# Editing a minibinder against a Streptomyces Ig-like domain-containing protein

The starting design is a 65-residue minibinder that sets two helices and their connecting loop against an Ig-like domain-containing protein from Streptomyces. All structures and binding outcomes here come from computation, not measurement.

Target, possibly one domain of the protein: MVCTGQQTQTYAPPLGPLPKPTVVSLDEDLTCVGGPFLTGHGTGTFIQQSSCLLPPPESTVLPLYSITYQWSNGQHSTITYTVTAVVQAGNQNVVTATGTVTSGYAQGSVVERQVTTLDLDVLSCLASNVDEQNGSEILTLLL

Starting design: MSDKKFEYVTLEQLRAFVAEQAEKAKNPKLAAEIFDVLFEYANRYPGRFLKASELEIIRKYLEEN

Folding the sequences together gives this model.
Amino acid sequence: MVCTGQQTQTYAPPLGPLPKPTVVSLDEDLTCVGGPFLTGHGTGTFIQQSSCLLPPPESTVLPLYSITYQWSNGQHSTITYTVTAVVQAGNQNVVTATGTVTSGYAQGSVVERQVTTLDLDVLSCLASNVDEQNGSEILTLLL
Amino acid sequence: MSDKKFEYVTLEQLRAFVAEQAEKAKNPKLAAEIFDVLFEYANRYPGRFLKASELEIIRKYLEEN
Repeated sequence: MVCTGQQTQTYAPPLGPLPKPTVVSLDEDLTCVGGPFLTGHGTGTFIQQSSCLLPPPESTVLPLYSITYQWSNGQHSTITYTVTAVVQAGNQNVVTATGTVTSGYAQGSVVERQVTTLDLDVLSCLASNVDEQNGSEILTLLL
Repeated sequence: MSDKKFEYVTLEQLRAFVAEQAEKAKNPKLAAEIFDVLFEYANRYPGRFLKASELEIIRKYLEEN
């Protein structure tokens, strides 16, 4: 099953140049093919040390984060991810996370989550004004 | 290739920038904290760290703040 769509990350407090404890909230709208539902809405919240000058670290172990997806057929999936690759090319960042479905539809399946964002504006970063970031998403569930 | 501002900053260029801004920066403590973040970035992504144009924005910020 493959889903595509948009994600929004919001930050409280807004990100600045120096790392600080930040509540990160994820909100995702997905359209799917090859499964029992057509759409999904994903949400997650976690706390991390965040800076808009420092891209997310690649990890094979930690940090883990979870997103709960509500599917249009009334099912859900909770998926726990870790970031496995960060690629910067031109004005874009491509972040790949690998996860496992921990509960709900397709429990035990491997999942790849790929999010593409534009580079953050360095002026906004230095002013500590980065309170959200938007991206396109591809979600692949290996059944 | 006449405009270096669109090229990635090398580690050698970052070291030169830090040496310069350690003397020129308006707030030495803030500058030192920002230098630590920039070196961590360069260590994570060698050869794909910051564009020269972004480094110039940071230069102005350090000299003004």

Binder helix 2 lies on a nonpolar patch formed by target loop residues L18, P19, L53, L54 and P55. The binder's following loop reaches target V86, G90, N91 and D119, and helix 3 meets a target helix at V122, L123 and L126.

Each step edits the parent, the best design so far. Edits always name binder residues and carry forward only when the variant becomes the parent.

## Step 1

Q: What does E40D/K51E/I58L do?

A: By the model, binding becomes far less likely, and no reliable pose emerges. In the parent, loop residue K51 hydrogen-bonds to target G90 and N91 and forms a salt bridge with D119. Reversing its charge plausibly causes repulsion, though the other edits may disturb packing on target L54 and V122.

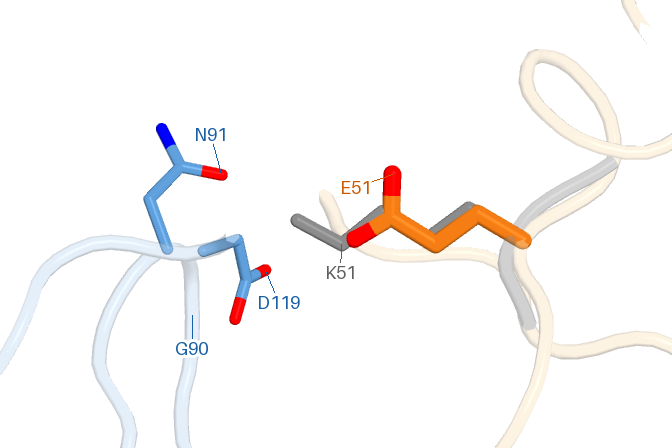
K51E overlaid on the parent's pose near target G90, N91 and D119, with the old side chain gray, the new orange and target residues blue. Only one of the repeated predictions is pictured each time, with dashes for its possible hydrogen bonds; the discussion ignores those that don't recur across predictions.

## Step 2

Q: How does Y41S/R48T fare?

A: It is predicted to bind more tightly and becomes the parent. On helix 2, Y41 lay against target L53, L54 and P55 and hydrogen-bonded to Q88; the small serine instead bonds to the L53 backbone. In the binder loop, R48 only grazed the target, whereas T48 makes a backbone hydrogen bond to target Q88.

Binder R44 and Y45 lose their bonds to the target backbone, suggesting that the interface resettles. Either edit could explain the gain.

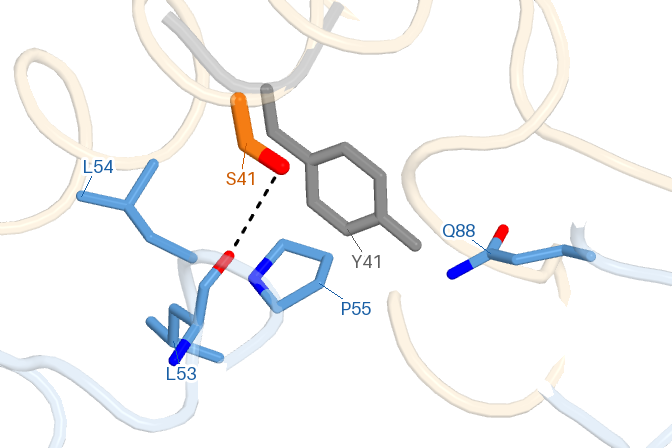
Y41S beside target L53, L54, P55 and Q88.

## Step 3

Q: What follows from L30V/K51T/I58S?

A: The model finds binding far less likely and cannot place the binder confidently. Threonine lacks the charge that pairs K51 with target D119, and serine lacks the nonpolar bulk that I58 sets against target V122. Both seem likelier causes than changing L30, which only brushes target L18.

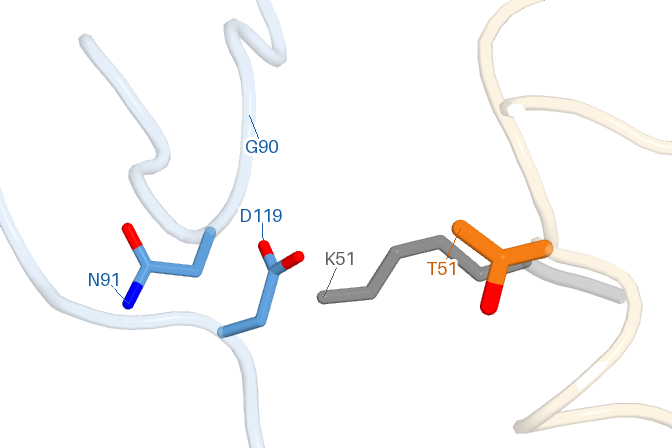
K51T overlaid on the parent's pose near target G90, N91 and D119.

## Step 4

Q: What happens with V37Q/R44N?

A: This variant is far less likely to bind, by the model, and its pose is uncertain. On helix 2, V37 nestles among target L18, P19, L53 and L54, where a polar amide probably fits poorly. Asparagine also cannot keep the salt bridge that R44 makes with target E58 in this parent.

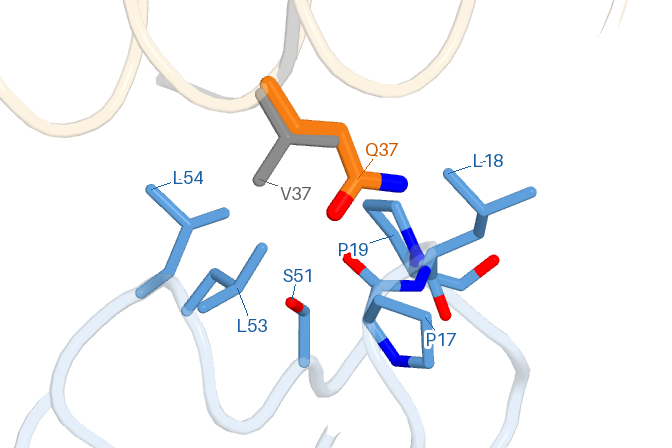
V37Q overlaid on the parent's pose among target L18, P19, L53 and L54.

## Step 5

Q: How does E40I/E54D compare?

A: Predicted binding is about the same, so the parent stays. Isoleucine keeps position 40 against target L54. On helix 3, the shorter aspartate still touches target V122 and no longer sits close to the like-charged D119, yet the pair brings no net gain.

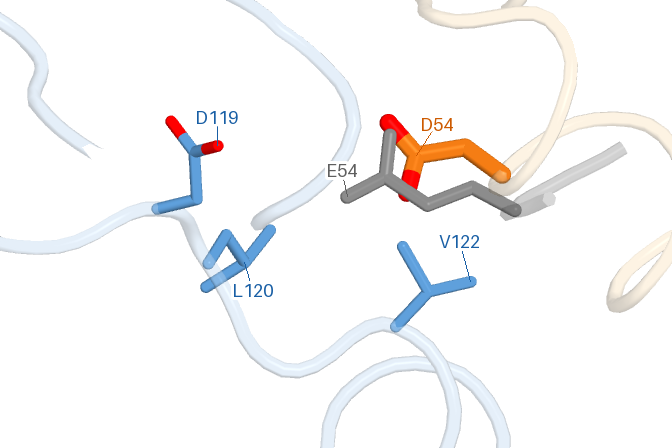
E54D beside target D119, L120 and V122.

## Step 6

Q: What does V37L/L50H do?

A: It is predicted to bind more weakly. L37 keeps valine's contacts except target L53. That residue now meets binder I34 and H50, a loop position previously without steady contact. H50 bonds to the L53 backbone while binder S41 loses its own bond there, so the new contacts may displace a better arrangement.

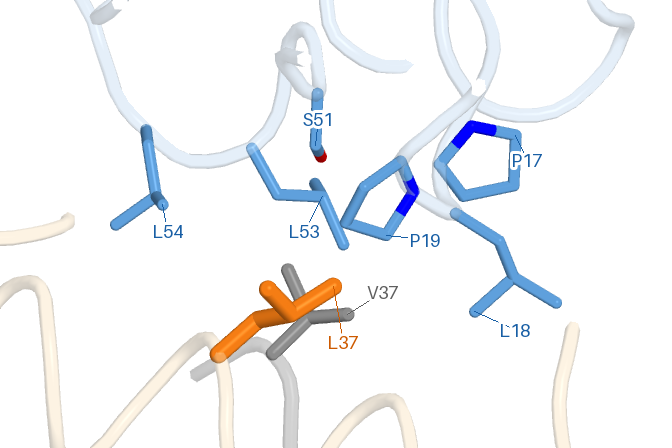
V37L among target L18, P19, L53 and L54.

## Step 7

Q: What about L38F/F49M/I58L?

A: Binding is far less likely, by the model, with no dependable pose. Binder L38 and F49 hardly reach the target, so replacing them may upset the binder's own packing. I58L also reshapes a side chain resting on target V122. The contacts do not single out a cause.

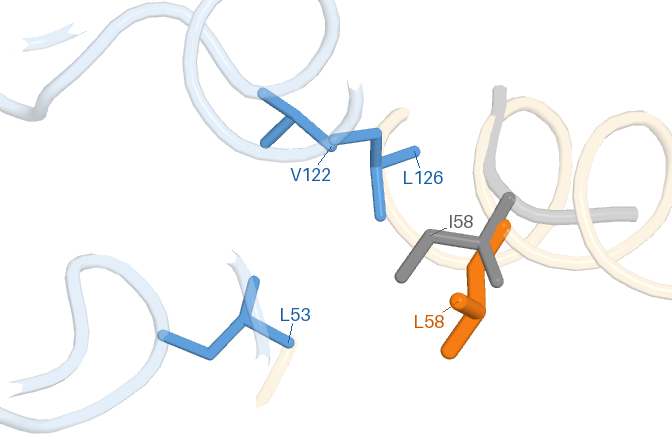
I58L beside target L53, V122 and L126.

## Step 8

Q: How does V37N/R44K/Y61F fare?

A: The model rates it far less likely to bind and settles on no pose. As in step 4, an amide replaces valine in the nonpolar patch, a plausible cost. Its effect cannot be separated from those of editing R44, at target E58, and Y61, at target L126.

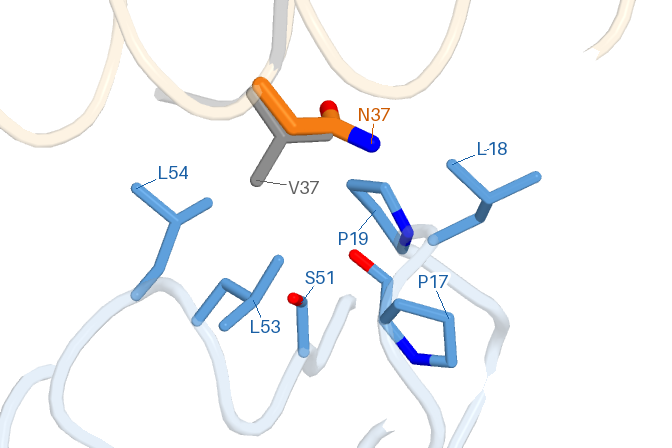
V37N overlaid on the parent's pose among target L18, P19, L53 and L54.

## Step 9

Q: What follows from I57L/Y61R?

A: It is far less likely to bind, by the model, and lacks a trustworthy pose. On the parent's helix 3, I57 rests on target V122 and L123, and Y61 on target L126. Charged arginine probably suits this greasy surface poorly, and leucine's different branching may add to the cost.

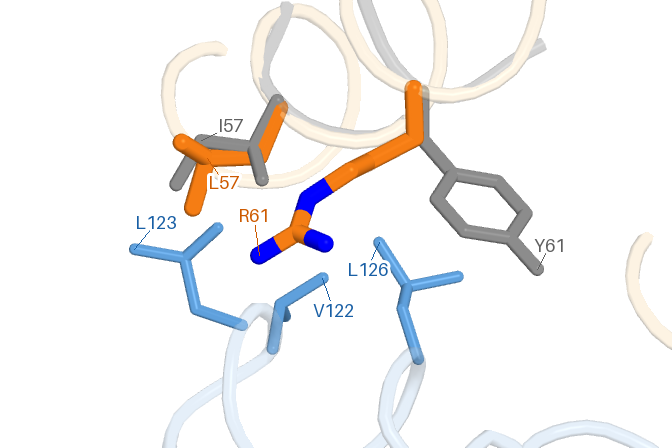
I57L/Y61R overlaid on the parent's pose near target V122, L123 and L126.

## Step 10

Q: What happens with V37F/I57R?

A: The modelled chance of binding falls sharply, leaving the pose unresolved. Phenylalanine may be too large for valine's place between the target loops, while arginine brings charge to target V122 and L123. Both nonpolar patches could suffer at once.

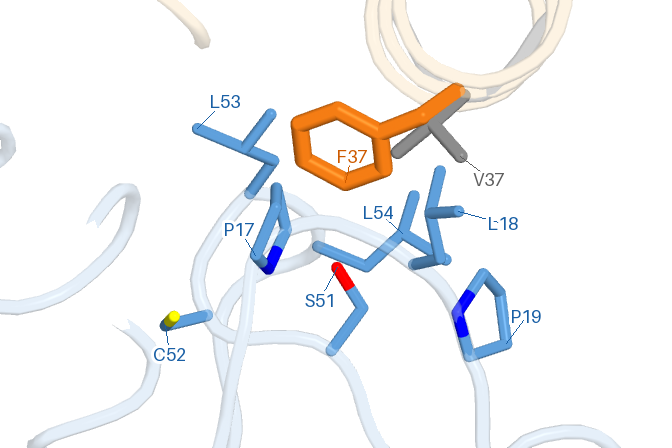
V37F overlaid on the parent's pose among target L18, P19, L53 and L54.

## Step 11

Q: What does D3N/Y45L/Y61F do?

A: The variant is predicted to bind far more tightly and becomes the parent. Loop residue L45 keeps tyrosine's contacts with target P55 and V86, and F61 stays on target L126. Position 3 has no steady contact before or after. Binder R44 regains its bond to the target P55 backbone and lies against P55 and P57.

Shedding tyrosine hydroxyls may suit these nonpolar surfaces, and the smaller leucine may let R44 settle, but no edit is tested alone.

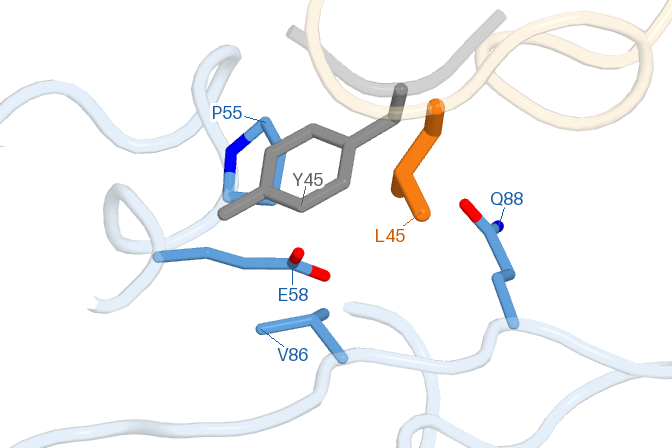
Y45L beside target P55, E58, V86 and Q88.

## Step 12

Q: How does Y8P/E40I/R44K compare?

A: It is predicted to bind far more weakly. Proline removes the hydrogen bond from binder loop residue Y8 to the target G90 backbone, and binder K51 loses its bond there too. K44 gives up arginine's hold on target P55 and P57. I40 still touches target L54, and binder T48 gains a backbone bond to target Q88, evidently too little to compensate.

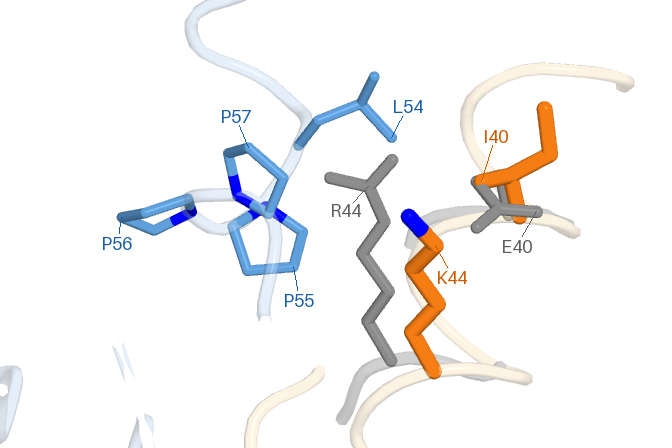
E40I/R44K beside target L54, P55, P56 and P57.

## Step 13

Q: What about E54D/I57L?

A: Weaker binding is predicted. Both helix 3 residues still touch target V122, L57 keeps target L123, and D54 avoids the close approach to target D119. These contacts do not explain the decline.

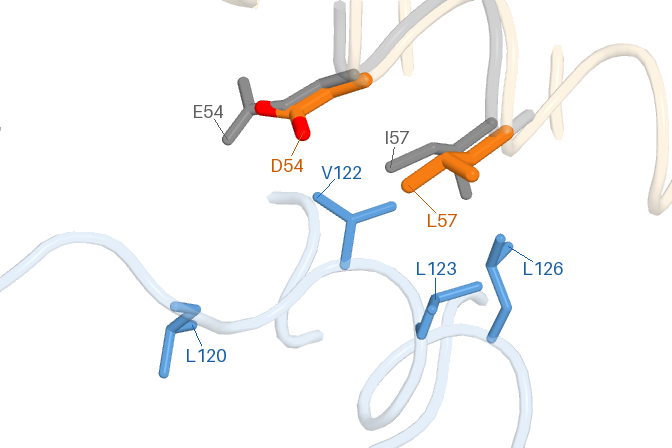
E54D/I57L beside target L120, V122, L123 and L126.

## Step 14

Q: How does R44K/I57L fare?

A: This pair is predicted to bind more weakly. L57 keeps isoleucine's partners. K44 touches target P55 but loses the backbone bond and the P57 contact, suggesting that arginine's broad, flat guanidinium group offers more than charge.

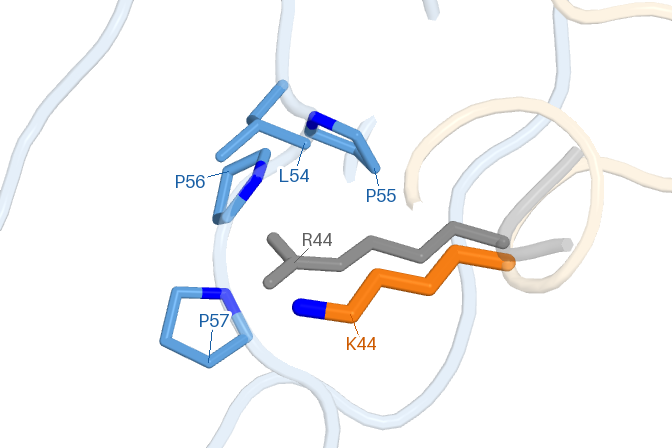
R44K beside target L54, P55, P56 and P57.

## Step 15

Q: What happens with R44K/E54D/I57L?

A: Predicted binding is far weaker. The edited residues behave as in steps 13 and 14, but binder V37 also loses target L18, and binder K51 loses its bond to target G90. The triple fares worse than either pair, so the costs of conservative edits appear to accumulate.

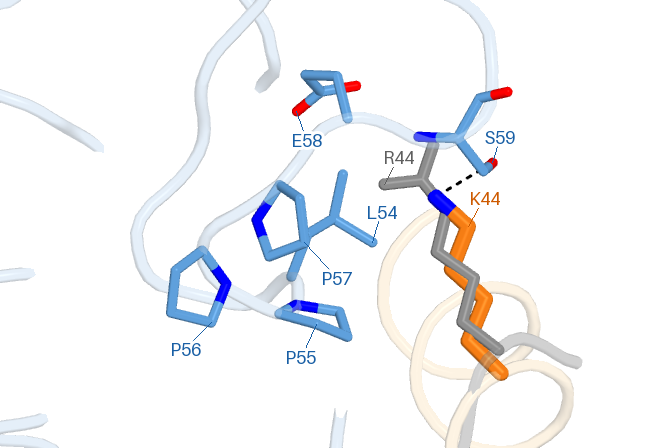
R44K beside target residues L54 through S59.

## Step 16

Q: What follows from M1G/F6N/E54D?

A: It is predicted to bind more weakly. Binder positions 1 and 6 have no steady target contact before or after, and D54 stays on target V122. The contacts offer no clear reason, though losing F6 might loosen the binder's fold.

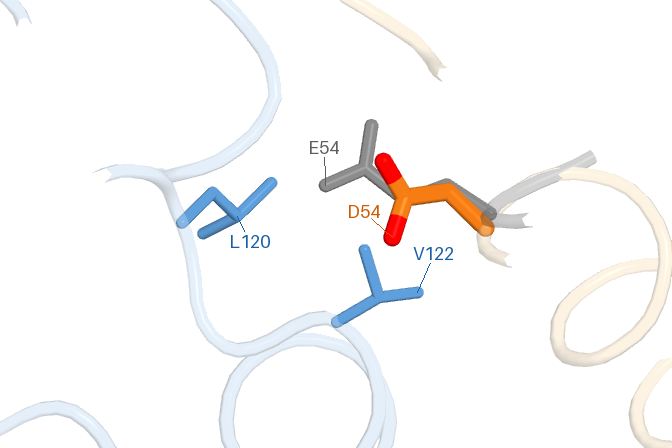
E54D beside target L120 and V122.

## Step 17

Q: What does E40I/R44K do?

A: The prediction is weaker binding. I40 stays on target L54, while K44 retains only its packing on target P55. Binder V37 again loses target L18, and binder K51 its bond to target G90. Step 12 differs only by Y8P and falls further, suggesting that tyrosine's bond matters or that proline distorts the loop.

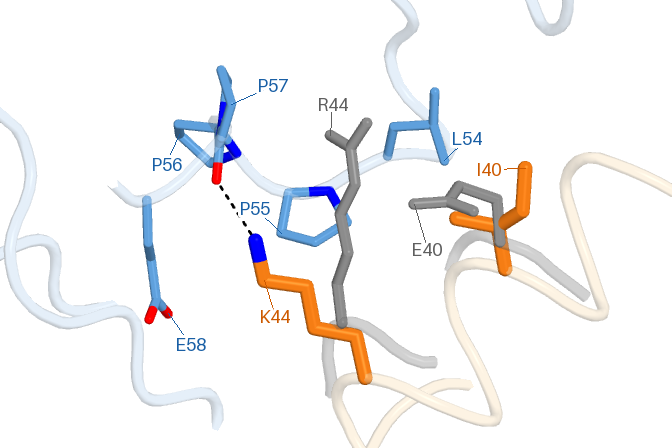
E40I/R44K beside target residues L54 through E58.

## The resulting design

The best design comes from step 11 and carries D3N/Y41S/Y45L/R48T/Y61F. It is predicted to bind far more tightly than the start, with a confidently modelled interface.

Final design: MSNKKFEYVTLEQLRAFVAEQAEKAKNPKLAAEIFDVLFESANRLPGTFLKASELEIIRKFLEEN

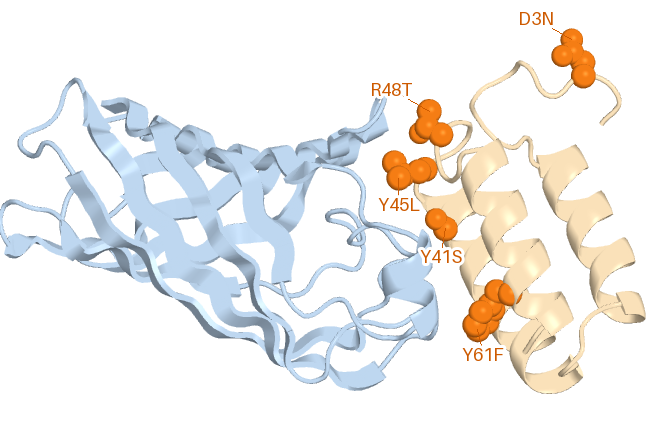
The final complex, with the target pale blue, the binder pale orange and side chains that differ from the start as orange spheres.

## What this target wants

The predictions favor well-fitted nonpolar side chains on two patches. Binder V37 sits among target L18, P19, L53 and L54, with binder L45 on nearby P55 and V86. Binder I57, I58 and F61 cover target V122, L123 and L126.

Around these patches, they favor hydrogen bonds to the target backbone: binder S41 to L53, R44 to P55, and Y8 and K51 to G90. K51 also supplies a positive charge for target D119.

Because the edits come in groups, individual preferences remain inferences. The predictions argue against polar or larger residues at binder position 37, arginine at 57 or 61, proline at 8, and removing the positive charge at 51. Even R44K, I57L and I58L appear only in variants that fare worse, so side-chain shape seems to matter alongside chemical class.